Side-chain swaps in a minibinder against a DUF4402 protein

The starting design was a 75-residue minibinder, modelled with its third strand paired along a strand of the target, a DUF4402 domain-containing protein from Chitinophagaceae. All structures were predicted, and the effect of each swap was inferred from a calculation on the modelled interface, not from measurement.

Target sequence: MNSQELTTGALVAVGAPHSQQVGITFTFTAGLGQATSSLFRKGVLINMQSISSSGSVQFSEAQSGDVISVNGICTGNATIVIDTPTTPATPDQFNAGLIIAGYLIN

Starting binder sequence: PILRLRFRVDVEEFRVLSYEPEYDLEEPFTININLDDPDKAIVKKADGTIKTYKAKPKIKKEGSILDLDFEIDLN

Computed backbone of the complex, before any changes:
Amino acid sequence: MNSQELTTGALVAVGAPHSQQVGITFTFTAGLGQATSSLFRKGVLINMQSISSSGSVQFSEAQSGDVISVNGICTGNATIVIDTPTTPATPDQFNAGLIIAGYLIN
Amino acid sequence: PILRLRFRVDVEEFRVLSYEPEYDLEEPFTININLDDPDKAIVKKADGTIKTYKAKPKIKKEGSILDLDFEIDLN
Repeated sequence: MNSQELTTGALVAVGAPHSQQVGITFTFTAGLGQATSSLFRKGVLINMQSISSSGSVQFSEAQSGDVISVNGICTGNATIVIDTPTTPATPDQFNAGLIIAGYLIN
Repeated sequence: PILRLRFRVDVEEFRVLSYEPEYDLEEPFTININLDDPDKAIVKKADGTIKTYKAKPKIKKEGSILDLDFEIDLN
């Protein structure tokens, strides 16, 4: 198995938080927007999804303690909503420009 | 701490071509840099604190490609 797989697969049956689906919704309110979301576990990249307009991306392998790292660019305001509790919390709002965001899945 | 960010951006296709974040994932940050005012970075920390910090941009343009390096002192 490579570093892109679940590190806690052997514990799936014991009730620890394991794979969960986490959705990230981007709204680019005017003009253009592009974002790449990366799922990290203890500094290791697990998965990556990109979007080039308003919409959502999904990670089916997320778990508590993971970090969702976002990079992007937009010409107008942008909003990020993650459908699970994170630190810092979403909805999160950005002005036009470059976006870097990190969200710890609670 | 010093946060160092590098982007390559295609301004005609309007997308980030590459991003090399070397930052500590123990305390995730939200950073927003307006390219019309790139010496300032708006940072939201894990505790919800929002502050504007001085960013030290180094910007190089080759055709439609911007190569952007930022140093942000978060102290």

Binder residues F29, I31 and I33 formed backbone hydrogen bonds with target G102, I100 and L98, respectively, while the intervening T30 and N32 lay against target F94. The binder's second strand, including F14 and V16, covered a neighboring patch around target Q34 and I73. Its first strand added nonpolar contacts with target I73, L98 and I100, and binder K44 formed a salt bridge with target D92. Each mutant was compared with the baseline, the best design up to that point.

The first mutant carried F29->L, at a third-strand position whose backbone bonded to target G102. The calculation strongly favored it, and it became the baseline. Leucine kept the same bond, but binder P28 shifted from target G102 to L104, and binder K44 gained a hydrogen bond to the backbone of target A89. A smaller side chain may have let this end of the interface settle more comfortably.

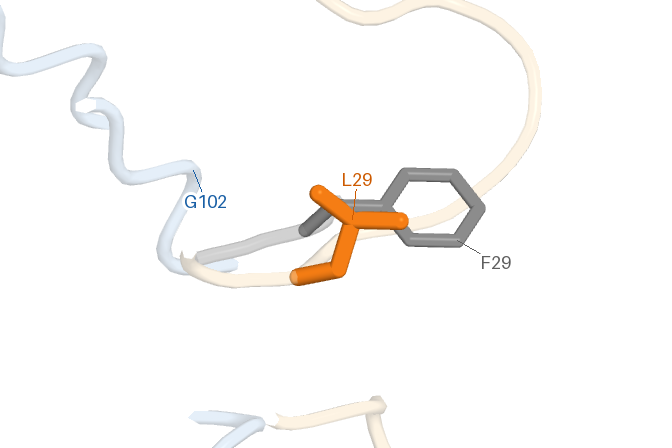
F29->L beside target G102, with the old side chain in gray, the new one in orange and the target in blue. Dashes in these pictures mark polar contacts in a single prediction; a bond that most other predictions lack is treated as absent in the text.

In the second strand, V16->P replaced a valine that rested on target G72 and I73 and hydrogen-bonded through its backbone to target Q34. This swap was strongly disfavored, and the binder could no longer be placed reliably. Proline lacks an amide hydrogen and fits poorly within strands, so it probably disrupted the backbone arrangement facing target Q34.

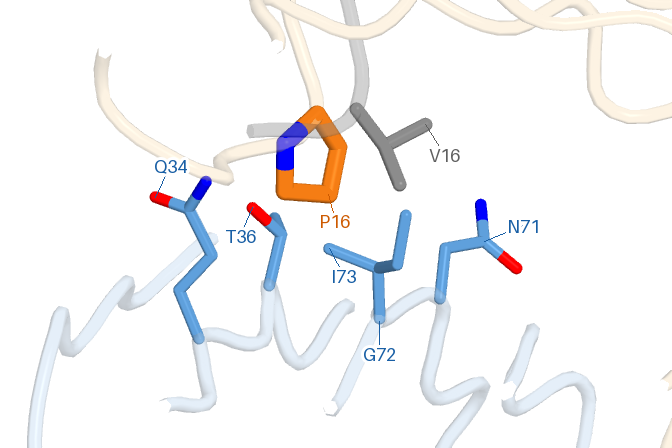
V16->P with target Q34, N71, G72 and I73.

V16->I changed the same valine and was combined with L29->F, which restored phenylalanine opposite target G102. The pair was disfavored by the calculation. Isoleucine retained the valine's contacts and also reached target N71, and the bond at position 29 persisted, but binder K44 lost target P88 and A89. Given the first mutant, the phenylalanine could account for the decline, leaving isoleucine's own effect unresolved.

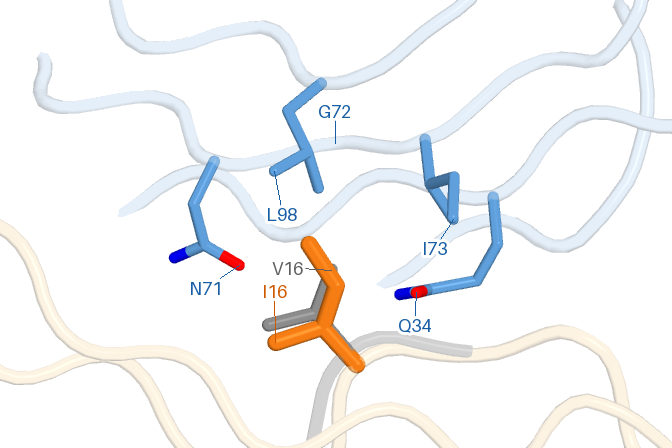
V16->I among target Q34, N71, G72, I73 and L98.

F14->D put an acidic group in place of a ring that spanned target L32, G33, I73, C74 and T75. The calculation strongly disfavored the mutant and gave no dependable binding geometry. A carboxylate is costly to remove from water, and this largely nonpolar patch presumably offered little in return.

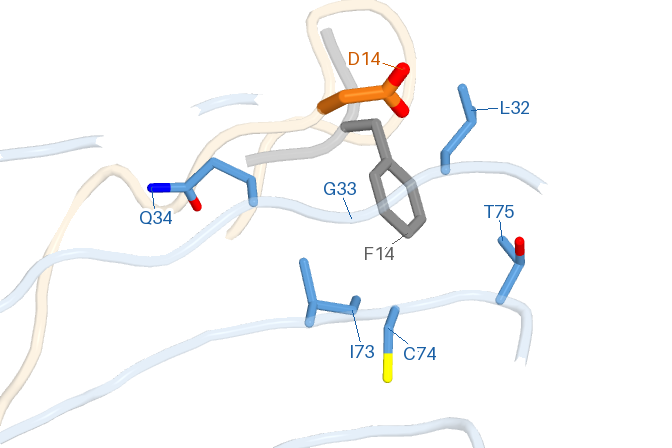
F14->D laid onto the baseline pose, with target L32, G33, I73, C74 and T75.

Just before the third strand, P28->A altered a loop residue lying against target T87 and L104. It was disfavored. Alanine only grazed these residues and target P88 and G102, suggesting that the proline ring had supplied useful packing and perhaps stiffened the loop.

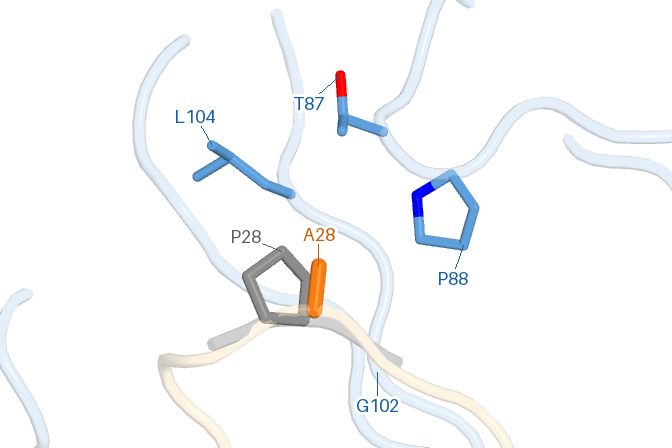
P28->A near target T87, P88, G102 and L104.

The next mutant combined Y23->V, in a loop with no persistent target contact, and N32->W. The asparagine had touched target F94 and N95 and hydrogen-bonded to the target backbone at N95 and L98. Together the swaps were strongly disfavored. V23 likewise made no lasting contact, while W32 kept only target F94, and several contacts shifted elsewhere. Loss of the asparagine's hydrogen bonds was the likeliest cause, although the loop swap may have contributed.

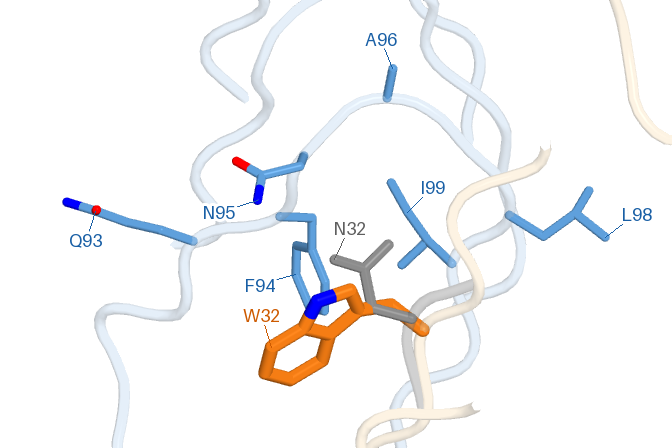
N32->W with target F94, N95 and L98.

I42->V and A46->S changed two peripheral residues, the first brushing target N95 and the second target T87 and P88. The calculation disfavored this combination. Valine lost the faint contact, whereas serine sat much as alanine had. Such small differences did not clearly explain the result.

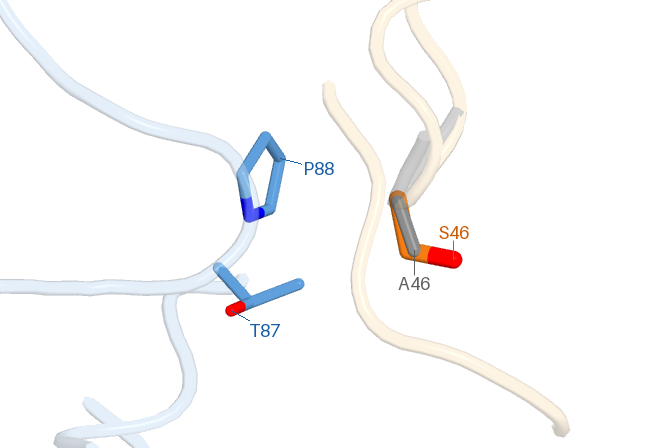
A46->S beside target T87 and P88.

T30->F enlarged a third-strand residue nestled against target F94, A101 and Y103. The swap proved strongly disfavored. The ring retained target F94 and A101 but exchanged Y103 for D92, and binder N32 moved its packing from target N95 to I99. The extra bulk seems to have disturbed the fit of the neighboring asparagine.

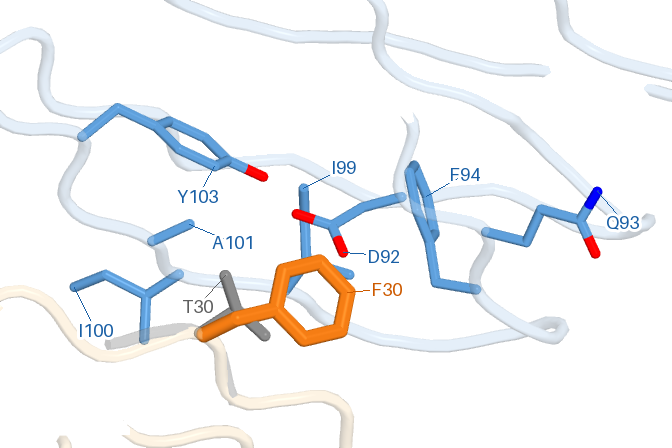
T30->F among target D92, F94, A101 and Y103.

R15->Q and V16->L were made together, where arginine had leaned on target Q34 and valine on target G72 and I73. This mutant was disfavored by the calculation. Glutamine scarcely reached target Q34, while leucine kept the backbone bond but traded target I73 for N71. Either loss of packing might have mattered, and the two could not be separated.

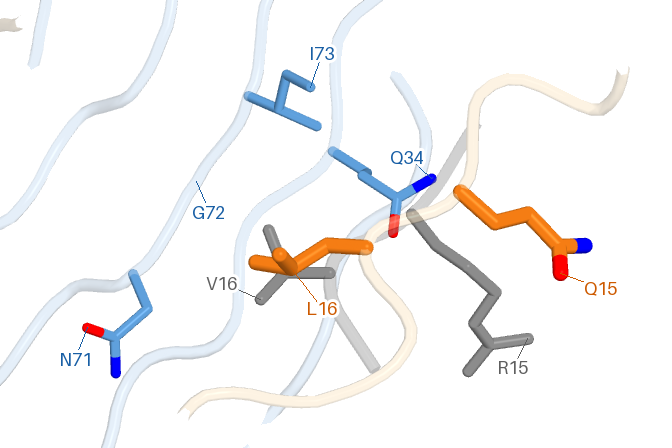
R15->Q and V16->L with target Q34, N71, G72 and I73.

N32->T, made alone, replaced the asparagine that lay against target F94 and N95 and bonded to the target backbone at N95 and L98. It was strongly disfavored, and the binder's placement became uncertain. Threonine is also polar, but it is shorter and probably could not reproduce the amide's hydrogen bonds, an interpretation consistent with the tryptophan mutant.

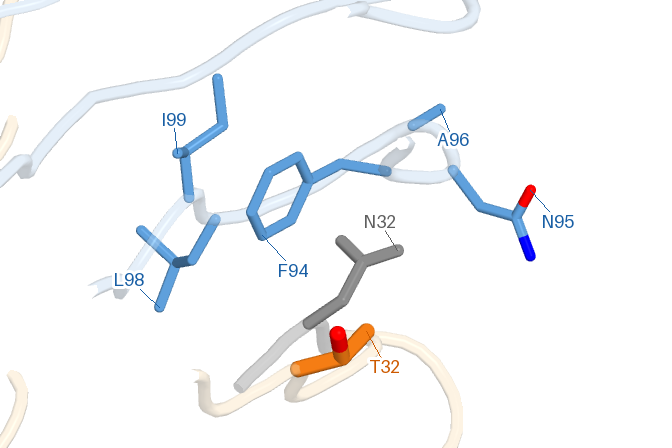
N32->T with target F94, N95 and L98.

F14->I replaced the ring over target L32, G33, I73, C74 and T75 with a branched aliphatic group. The calculation favored it, and it joined L29 in the baseline. Isoleucine touched only target L32, I73 and T75, so broader coverage was not the explanation. Unlike aspartate, it preserved a nonpolar surface, and its beta-branched shape may have suited the strand.

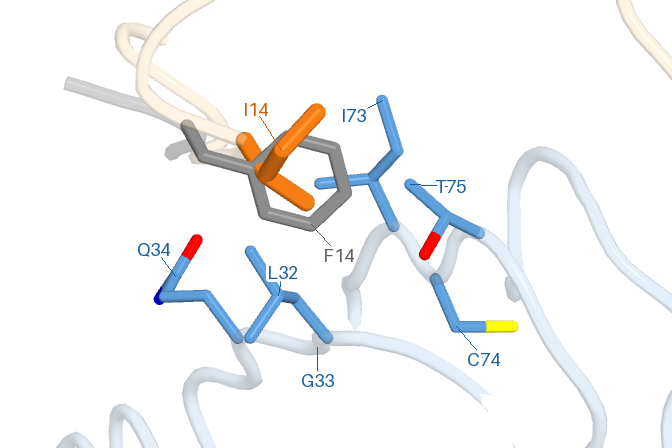
F14->I with target L32, G33, I73, C74 and T75.

P21->Q changed a second-strand proline with no lasting target contact, and was paired with N34->E, at a loop position that skimmed target A96 and G97. The mutant was favored, and both swaps entered the baseline. Glutamine lightly brushed target I100, while glutamate lay against target N95 and hydrogen-bonded to it. The gain could have come from that new bond, from relieving the strand of a proline, or from both.

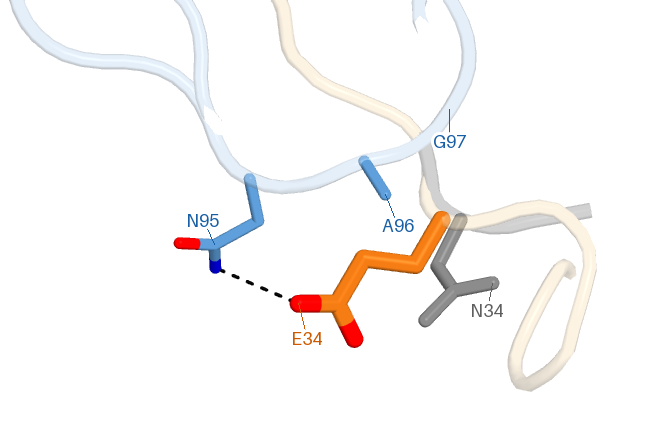
N34->E near target N95, A96 and G97.

I33->R introduced a long, charged side chain where the third strand's backbone paired with target L98. The calculation strongly disfavored it. Arginine kept the bond and touched target L98, but binder L35 moved from that residue to target A96 and G97, and binder L5 and V9 lost target I100 and I73, respectively. Accommodating the charge probably unsettled the surrounding nonpolar cluster, a cost that a new backbone bond between binder L35 and target A96 did not appear to offset.

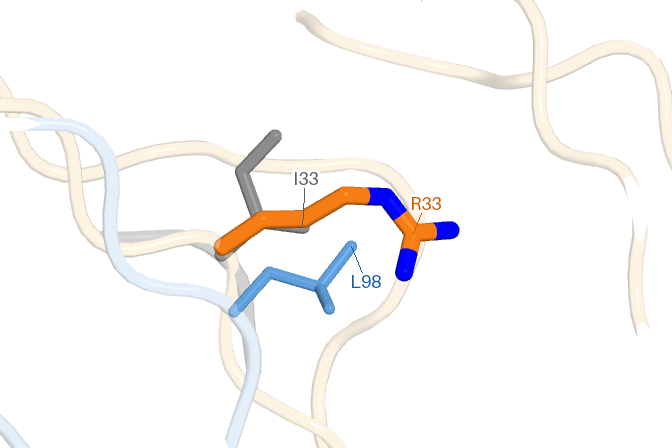
I33->R beside target L98.

L5->Y and L29->M replaced two leucines, the first resting on target I100 and the second bonded through its backbone to target G102. The calculation was essentially indifferent, so the baseline stood. Both contacts survived, and binder F7 additionally reached target N71. Unless opposing effects cancelled, position 5 seemed to have room for a ring, and flexible methionine could stand in for leucine at position 29.

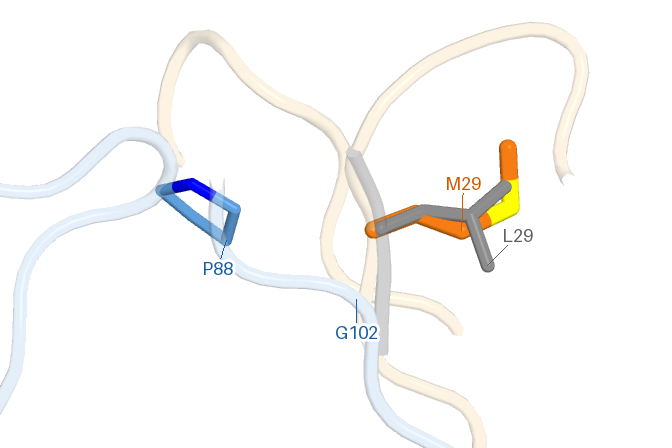
L29->M with target P88 and G102.

E26->S shortened a loop residue that touched target V67 and hydrogen-bonded to the backbone of target G43. It was neither favored nor disfavored, and was not carried forward. Serine made no persistent contact, suggesting that the glutamate's interactions had added little, perhaps because water competed well for its hydrogen bond.

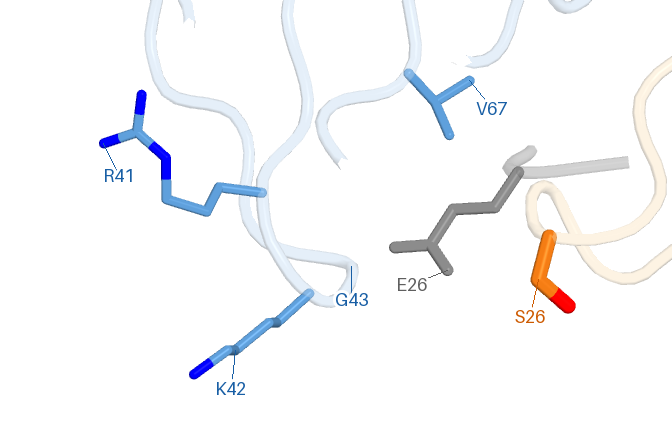
E26->S near target K42, G43 and V67.

In the first strand, F7->D replaced a ring lying across target L98 and I100. This swap was disfavored by the calculation. Aspartate reached only target L98, and binder Y19 also lost contact with target I100. The small, charged group was presumably a poor cover for these two aliphatic side chains.

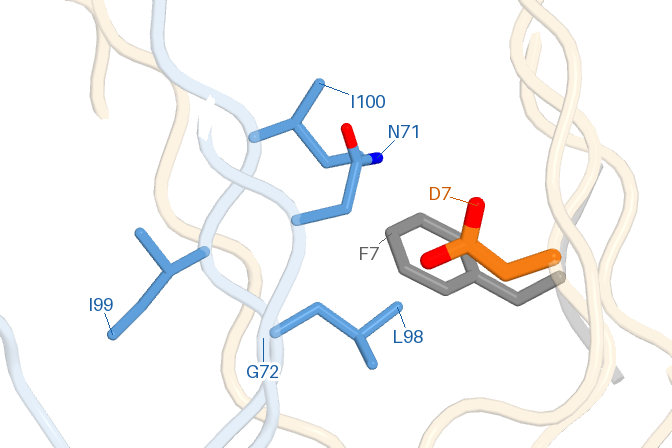
F7->D with target N71, L98 and I100.

R15->H changed the second-strand arginine that leaned on target Q34. The result was about level with the baseline, which kept its arginine. Histidine maintained the contact, so the position apparently did not require arginine's length or full positive charge.

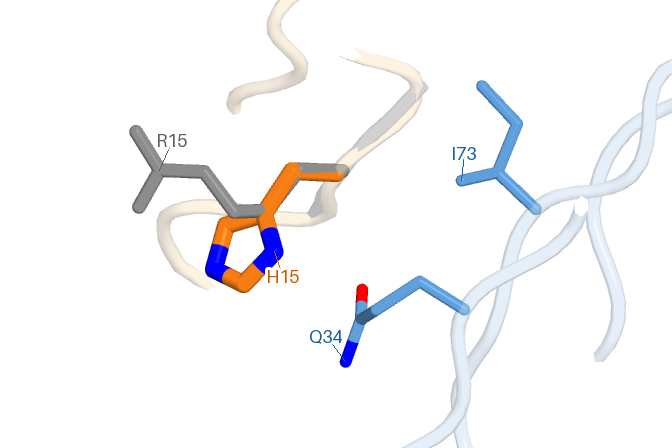
R15->H beside target Q34 and I73.

The best design of the series carried F14->I, P21->Q, F29->L and N34->E. The calculation strongly favored it over the starting design, and its interface was predicted with confidence.

Final binder sequence: PILRLRFRVDVEEIRVLSYEQEYDLEEPLTINIELDDPDKAIVKKADGTIKTYKAKPKIKKEGSILDLDFEIDLN

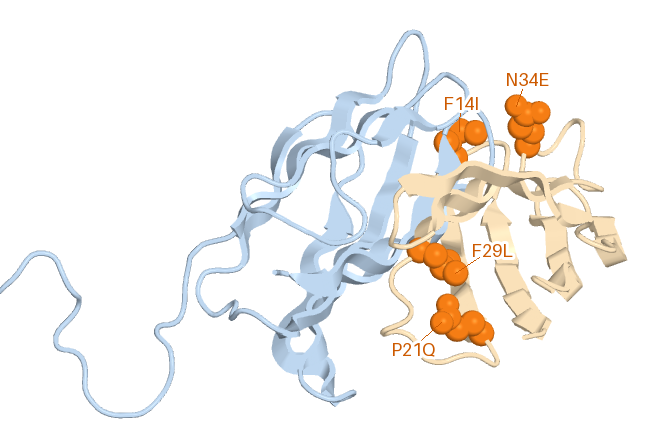
The final complex, with the target in pale blue, the binder in pale orange and the side chains that differ from the start as orange spheres.

Overall, the predictions favored a binder whose third strand paired with target G102, I100 and L98 through positions 29, 31 and 33. Along this stretch they preferred proline to alanine at 28, leucine to phenylalanine at 29, compact threonine at 30, and asparagine at 32, where the amide could bond to the target backbone. They also favored nonpolar cover for target L32, I73, L98 and I100, supplied by binder F7, V16 and their neighbors, with isoleucine preferred to phenylalanine at 14. Binder E34 and K44 added polar contacts with target N95 and D92, although neither contribution was isolated, while position 26 tolerated serine and position 15 histidine. The changes to avoid, according to the calculation, were aspartate at 7 or 14, arginine at 33, proline at 16, a bulky ring at 30, and loss of the asparagine at 32.